Edits to a minibinder against a HicA family toxin

The target was a type II toxin-antitoxin system HicA family toxin.

Target sequence: MAPNSKKITPIRYQTLVKVFELEGFMVVRQKGDHLILTKPGVNRPVVIKTSPGEVPVTHIMTNLKTAGINRERYFELLSQL

Starting binder: MIYILKLVRRESGTFRAELYDENGNLVGFSRVLPSVREDFRNMVNVFDGMKDREELEDDAEDFVDYFKRYRGWDAELVKKSDDEFLLIFRER

This is the structural model for those sequences.
């Protein structure tokens, strides 16, 4: 019985972009300090703010909900980086 | 300042997220929130409609930890039952 709970913590925005790219999203536009990512079949874009460099947990979780990525999938994607 | 995020499972099986201020006023639920801090609006959005208690509990612990470690707030998760949780946030 090993502890297997992971925590969602702030990460660099570049890492979060790569997570979404692995899940099939593409950066389609940068407007100032905002990156806009879209995926075919997903009606709402994911927006990642590049300033101040790390993405707050509340933004990470909101983006995951928008993208339909649950907690387990997020950690799977993150482990590939 | 104190905020309380109340998570209660509806009869439908999904959780409802309600945000209260220190005076007991409901200041947020769903995405139709007129004026709350962005972090709290985001939390309401994340939890409202969740079904999986284990995932909800894990997310709640991560929000509490985030506020404590990165925002400098006091925060705690109170489990009232498998169907009811409170996240209590106190700004220092």

All structures and outcomes here were predicted by computation, and none was measured.

Design 1. The starting binder, the first template, received Arg31Tyr/Asp62Tyr. Loop residue Arg31 lay near the like-charged target Arg44. Asp62, in helix 2, touched target Lys7 and Ile8, hydrogen-bonded to the Ile8 backbone and formed a salt bridge with target Arg71. The design ranked far worse, with no reliable bound pose. Losing the aspartate's polar bonds probably outweighed any relief of charge repulsion, though the edits were not separated.

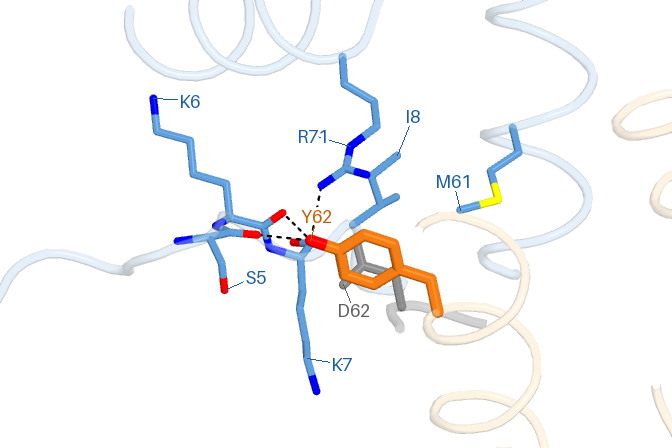
Asp62Tyr, with the old side chain in gray, the new in orange, and target residues including Lys7, Ile8 and Arg71 in blue. Here and below, any dashes link polar atoms that lie close in one sampled model; the text goes by what most predictions agree on, which may be fewer bonds.

Design 2. Ile2Thr/Asn42Leu changed a strand 1 residue with no steady target contact and a helix 1 asparagine that touched and hydrogen-bonded to target Thr58. Predicted affinity rose sharply, and this became the template. Thr2 made no steady contact either, while Leu42 rested against Thr58 without the hydrogen bond. Threonine offers a methyl group as well as a hydroxyl, so nonpolar packing may have suited this spot better.

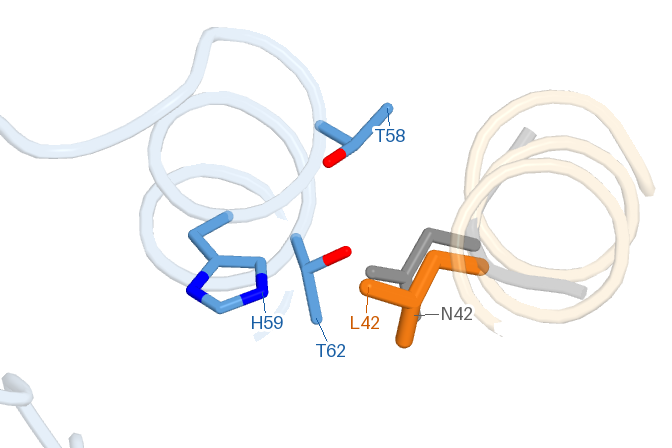
Asn42Leu beside target Thr58, His59 and Thr62.

Design 3. Leu42Asp/Val46Thr altered two helix 1 residues. Leu42 had covered target Thr58, while Val46 touched target Met61 and hydrogen-bonded through its backbone to target Lys65. The modelled interface deteriorated badly. Asp42 touched target Thr58 and Thr62, and Thr46 kept the valine's contacts, but binder Asp39 lost its hydrogen bond to Thr58. Burying polar groups without new bonding partners was the likely cost.

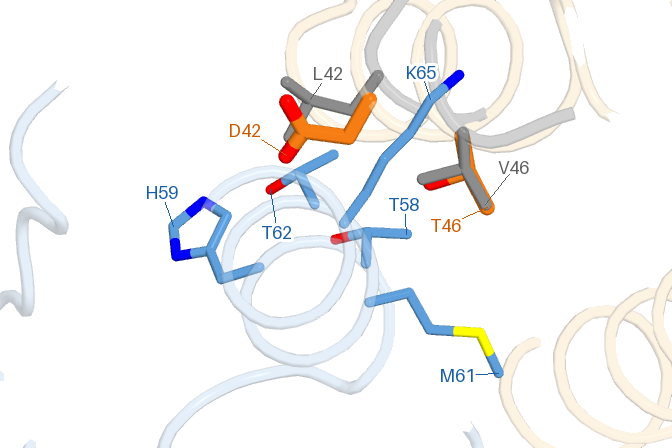
Leu42Asp/Val46Thr with target Thr58, Met61, Thr62 and Lys65.

Design 4. Asp39Asn/Asp62Tyr replaced the helix 1 aspartate bonded to target Thr58 and the helix 2 aspartate that engaged target Lys7, Ile8 and Arg71. This ranked far below the template and could not be placed confidently on the target. Asp62Tyr had now appeared in two poor designs, which cast suspicion on it without clearing Asp39Asn.

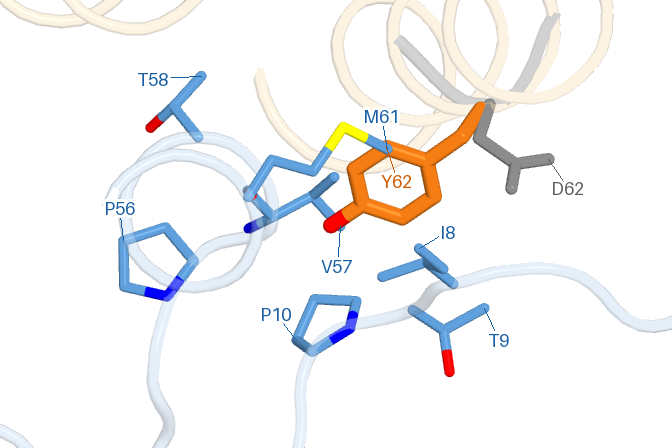
Asp62Tyr overlaid on the template's pose, near target Ile8, Pro10, Val57 and Met61.

Design 5. Thr2Ile restored the original strand 1 residue at a position with no steady target contact. Predicted affinity was essentially unchanged, and the template kept Thr2. Ile2 again stayed out of the interface. Because this design differed from the start only by Asn42Leu, it tied the gain in design 2 to the leucine.

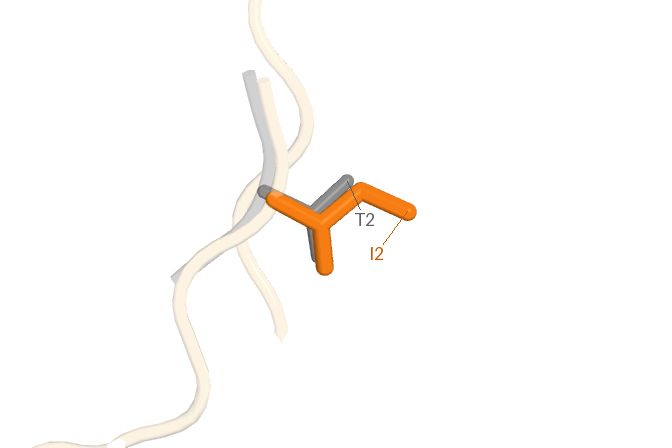
Thr2Ile, with no target residue close enough to draw.

Design 6. Asp58Glu/Tyr70Arg edited helix 2, where Asp58 lay against target Arg71 and Tyr70 against target Pro10. The ranking stayed about level, so neither edit was kept. Both contacts survived, and Glu58 added a salt bridge to Arg71 while Arg70 added one to target Glu54. Such ion pairs may have only just repaid the cost of shedding water and immobilizing long side chains.

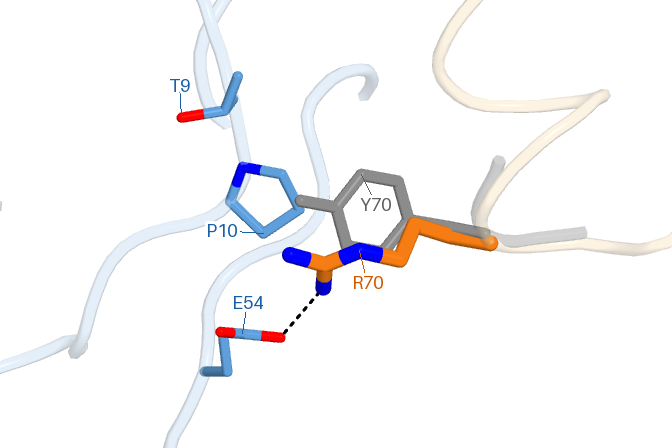
Tyr70Arg near target Thr9, Pro10 and Glu54.

Design 7. The edits were Glu38Ala/Asp48Glu/Asp62Ser. Glu38 in helix 1 had grazed target His59, the loop backbone at Asp48 bonded to target Lys65, and Asp62 held target Ile8 and Arg71. Predicted affinity fell steeply, and no dependable complex emerged. A neutral serine could not replace the salt bridge from Asp62, a plausible cause, although the other edits may have contributed.

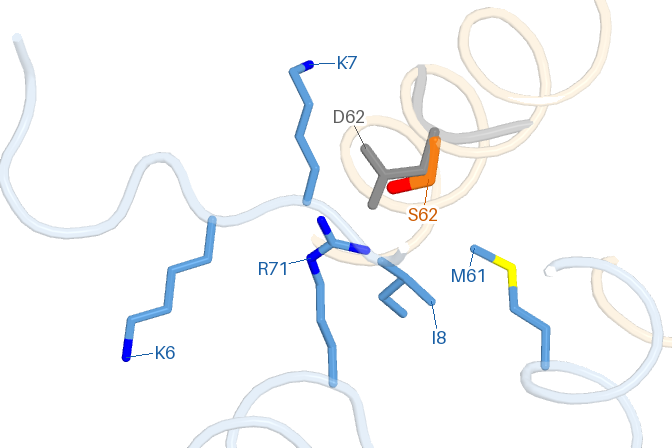
Asp62Ser overlaid on the template's pose, with target Lys7, Ile8 and Arg71.

Design 8. Asn45Gln/Phe47Gln/Phe63Trp spanned both helices. In helix 1, the Asn45 backbone bonded to target Lys65 and Phe47 had no steady target contact. In helix 2, Phe63 sat against target Val57, Thr58 and Met61. The result ranked much worse, and its pose was uncertain. Tryptophan might have crowded the interface, or Gln47 might have loosened the binder's own packing.

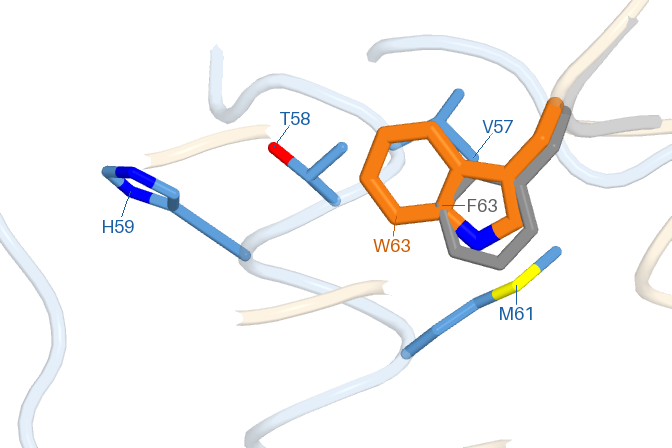
Phe63Trp overlaid on the template's pose, beside target Val57, Thr58 and Met61.

Design 9. Glu55Lys/Asp62Gln/Phe63Ser lay entirely in helix 2. Glu55 had touched target Arg71 and bonded to its backbone, Asp62 paired with its charge, and Phe63 met target Val57, Thr58 and Met61. A large drop in predicted affinity followed, leaving no trustworthy contacts to inspect. Removing two acids and adding a lysine near an arginine probably spoiled the charge match, while the part played by Ser63 was unclear.

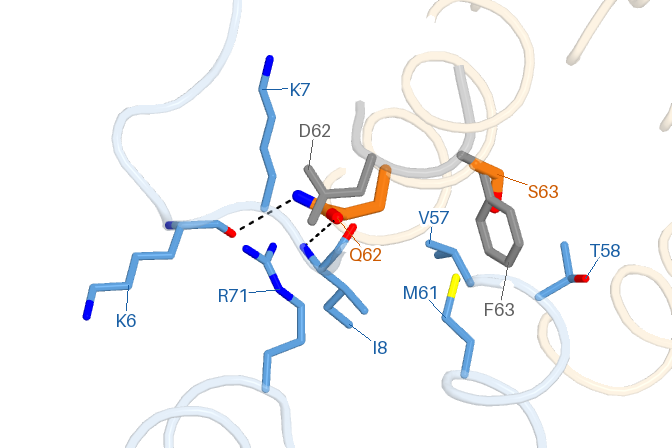
Asp62Gln/Phe63Ser with target Ile8, Thr58, Met61 and Arg71.

Design 10. Asp59Leu/Asp65Glu/Tyr66Val also changed helix 2. Asp59 had touched target Met61 and paired with target Arg71, Asp65 formed a salt bridge with target Lys7, and Tyr66 lay across target Pro10, Pro56 and Val57. The design ranked far worse and had no convincing docked position. Valine may have been too short to cover the tyrosine's patch, but no single edit could be blamed.

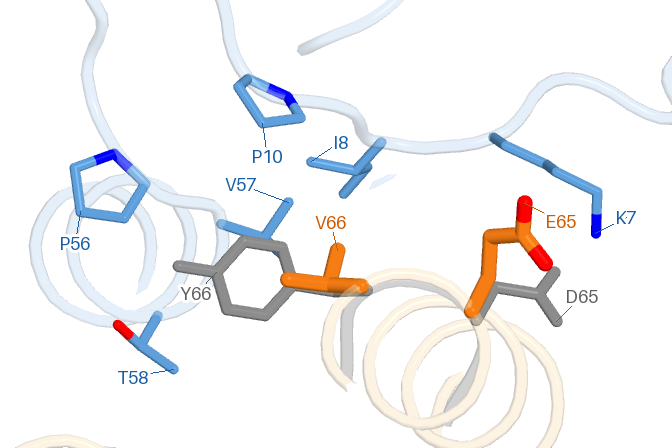
Asp65Glu/Tyr66Val overlaid on the template's pose, near target Lys7, Pro10, Pro56 and Val57.

Design 11. Asp39Leu/Val46Met/Glu55Trp replaced residues that contacted target Thr58, Met61 and Arg71, respectively. Predicted affinity dropped heavily, and the binding geometry was unresolved. Leucine and tryptophan could not accept hydrogen bonds as the two carboxylates could, and the added bulk may have fitted poorly as well.

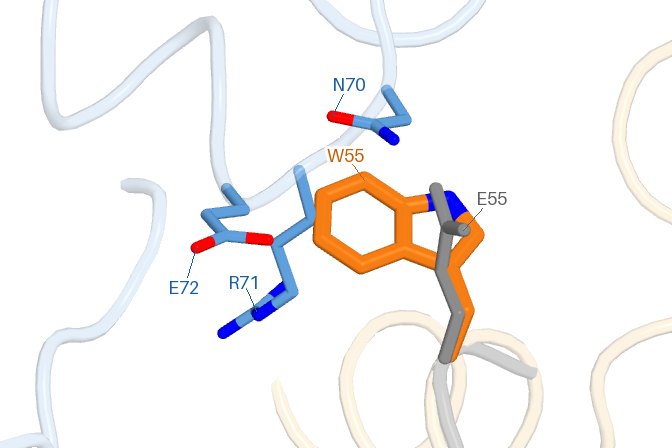
Glu55Trp overlaid on the template's pose, beside target Asn70, Arg71 and Glu72.

Design 12. Tyr66Leu alone replaced the ring that covered target Pro10, Pro56 and Val57. It ranked far worse, with no reliable pose. Being hydrophobic was evidently not enough here. Flat aromatic rings stack well against prolines, which a branched aliphatic side chain probably could not mimic, and the same reasoning fitted the valine in design 10.

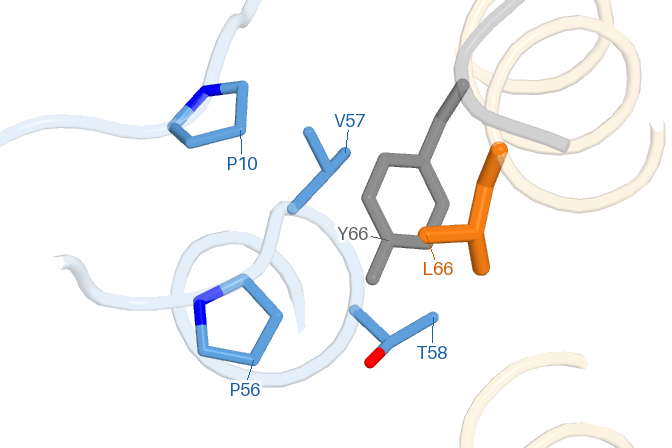
Tyr66Leu with target Pro10, Pro56, Val57 and Thr58.

Design 13. Phe47Tyr/Tyr70Met added a hydroxyl to a ring with no steady target contact and replaced the ring touching target Pro10. The modelled interface deteriorated severely, and the binder's placement became doubtful. The contacts did not explain so large a loss, especially as design 6 had tolerated arginine at position 70. One possibility was that the Tyr47 hydroxyl disturbed a nonpolar environment.

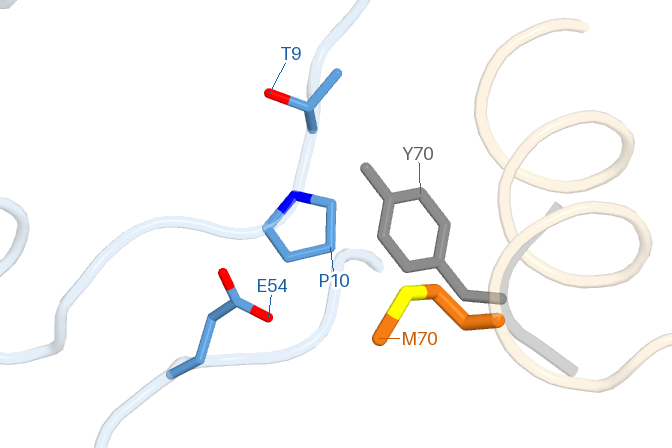
Tyr70Met near target Thr9, Pro10 and Glu54.

Design 14. Lys51Ser changed a residue in the loop between the helices that had no steady target contact. Predicted affinity rose, making this the template. Ser51 also stayed off the target, but binder Met43 gained contacts with target Thr58 and Met61, and binder Asp58 formed a salt bridge with target Arg71. Binder Phe63 lost touch with target Val57 and Met61. The effect seemed indirect, perhaps a shift of the helices or less positive charge near a basic surface.

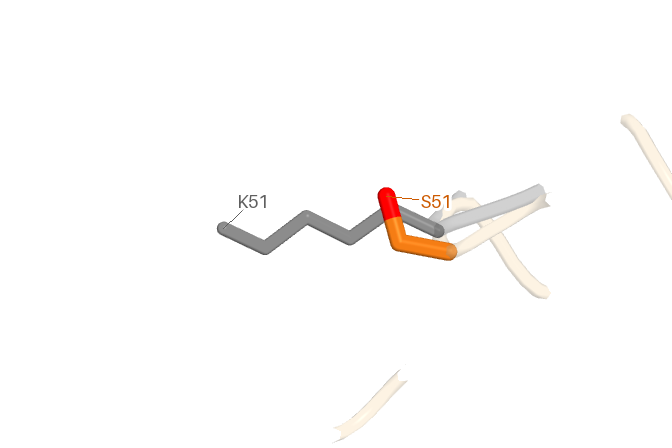
Lys51Ser, with no target residue near enough to show.

Design 15. Asp58Gly/Phe63Leu replaced an aspartate now paired with target Arg71 and a ring now touching only target Thr58. The design fell far behind the template and yielded no credible complex. Glycine both removes the charge and tends to destabilize helices, which offered a likely explanation, but the leucine's effect could not be separated.

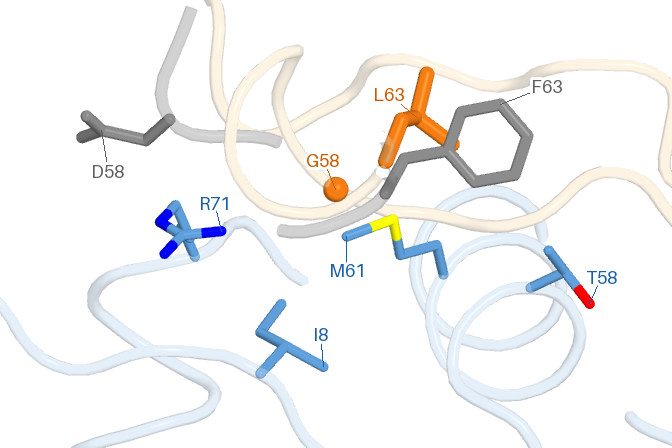
Asp58Gly/Phe63Leu overlaid on the template's pose, with target Ile8, Thr58, Met61 and Arg71.

Design 16. Leu42Asn/Asp59Met exchanged the leucine lying against target Thr58 and Thr62, and the aspartate that touched target Met61 and paired with target Arg71. Predicted affinity fell a long way. Asn42 regained its hydrogen bond to Thr58 but missed Thr62, and Met59 touched Met61 without engaging Arg71. Binder Met43 lost its target contacts, while binder Asp62 and Phe63 picked up Met61. Undoing the favorable Asn42Leu edit probably accounted for at least part of the loss.

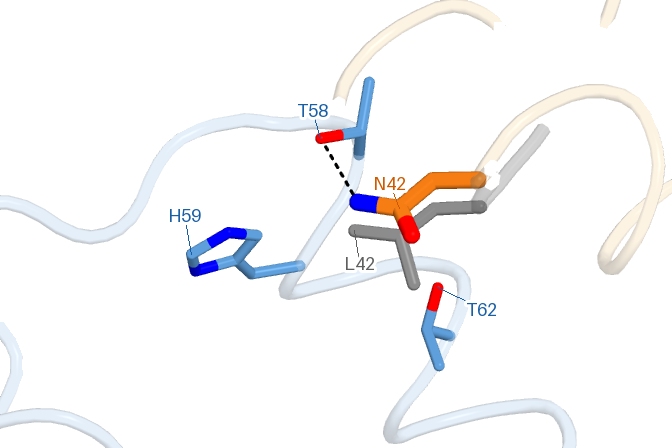
Leu42Asn beside target Thr58, His59 and Thr62.

Design 17. The edits were Asp48Ala/Asp59Leu/Phe63Ala. The Asp48 backbone had bonded to target Lys65, Asp59 engaged target Met61 and Arg71, and Phe63 touched target Thr58. The modelled interface improved, and all three edits were kept. Ala48 retained the backbone bond, Leu59 lay against both Met61 and Arg71, and Ala63 made no steady contact. Binder Glu38 and Leu42 gained packing against target His59, while binder Met43 left Met61. The salt bridges from binder positions 58, 59 and 65 disappeared, so better nonpolar fit may have outweighed them. Leu59 had also been in design 10, suggesting that its surroundings mattered or that the other edits caused that loss.

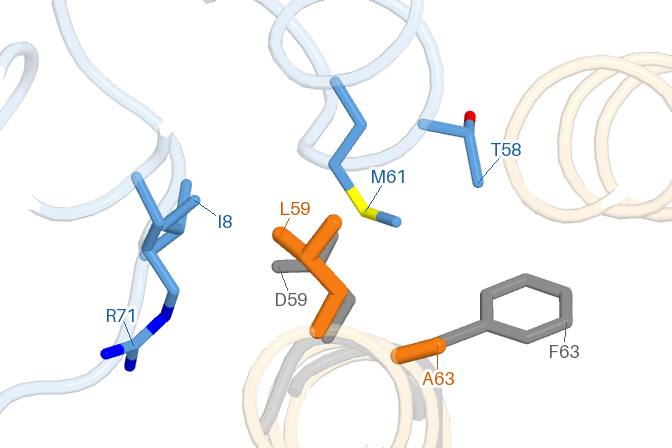
Asp59Leu/Phe63Ala with target Ile8, Thr58, Met61 and Arg71.

Design 17 was the best overall. It carried Ile2Thr/Asn42Leu/Asp48Ala/Lys51Ser/Asp59Leu/Phe63Ala, ranked far better than the start and had a confidently predicted interface.

Final binder: MTYILKLVRRESGTFRAELYDENGNLVGFSRVLPSVREDFRLMVNVFAGMSDREELEDLAEDAVDYFKRYRGWDAELVKKSDDEFLLIFRER

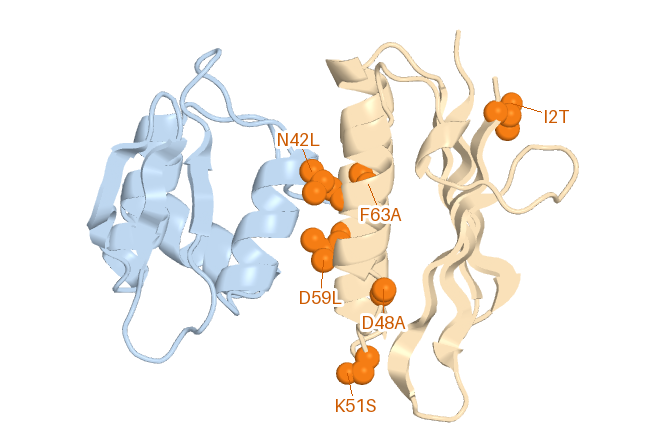
The final complex, with the target in pale blue, the binder in pale orange and the side chains that differ from the start as orange spheres.

The predictions favored two binder helices presenting nonpolar side chains to the target's Thr58, His59, Met61 and Thr62. Leucine at binder position 42 was the clearest gain, with Met43, Val46, Phe47 and Leu59 completing that face. They also favored tyrosine at binder position 66, spread over target Pro10, Pro56 and Val57. Serine was preferred to lysine at loop position 51, while Ala48, Leu59 and Ala63 were supported only as a set.

Around that center, the best designs kept acids with specific partners: binder Asp62 for target Arg71 and the Ile8 backbone, binder Glu55 for the Arg71 backbone, and binder Asp39 and Glu38 for target Thr58 and His59. Target Lys65 was held by the binder's backbone at positions 45, 46 and 48, so local shape probably mattered more there than side-chain charge.

The predictions argued against asparagine or aspartate at binder position 42 and branched aliphatic residues at 66. Every design that replaced binder Asp62 also ranked far worse, though always with other edits present. Extra salt bridges alone brought no predicted gain, and the best design gave up several while keeping the one from Asp62.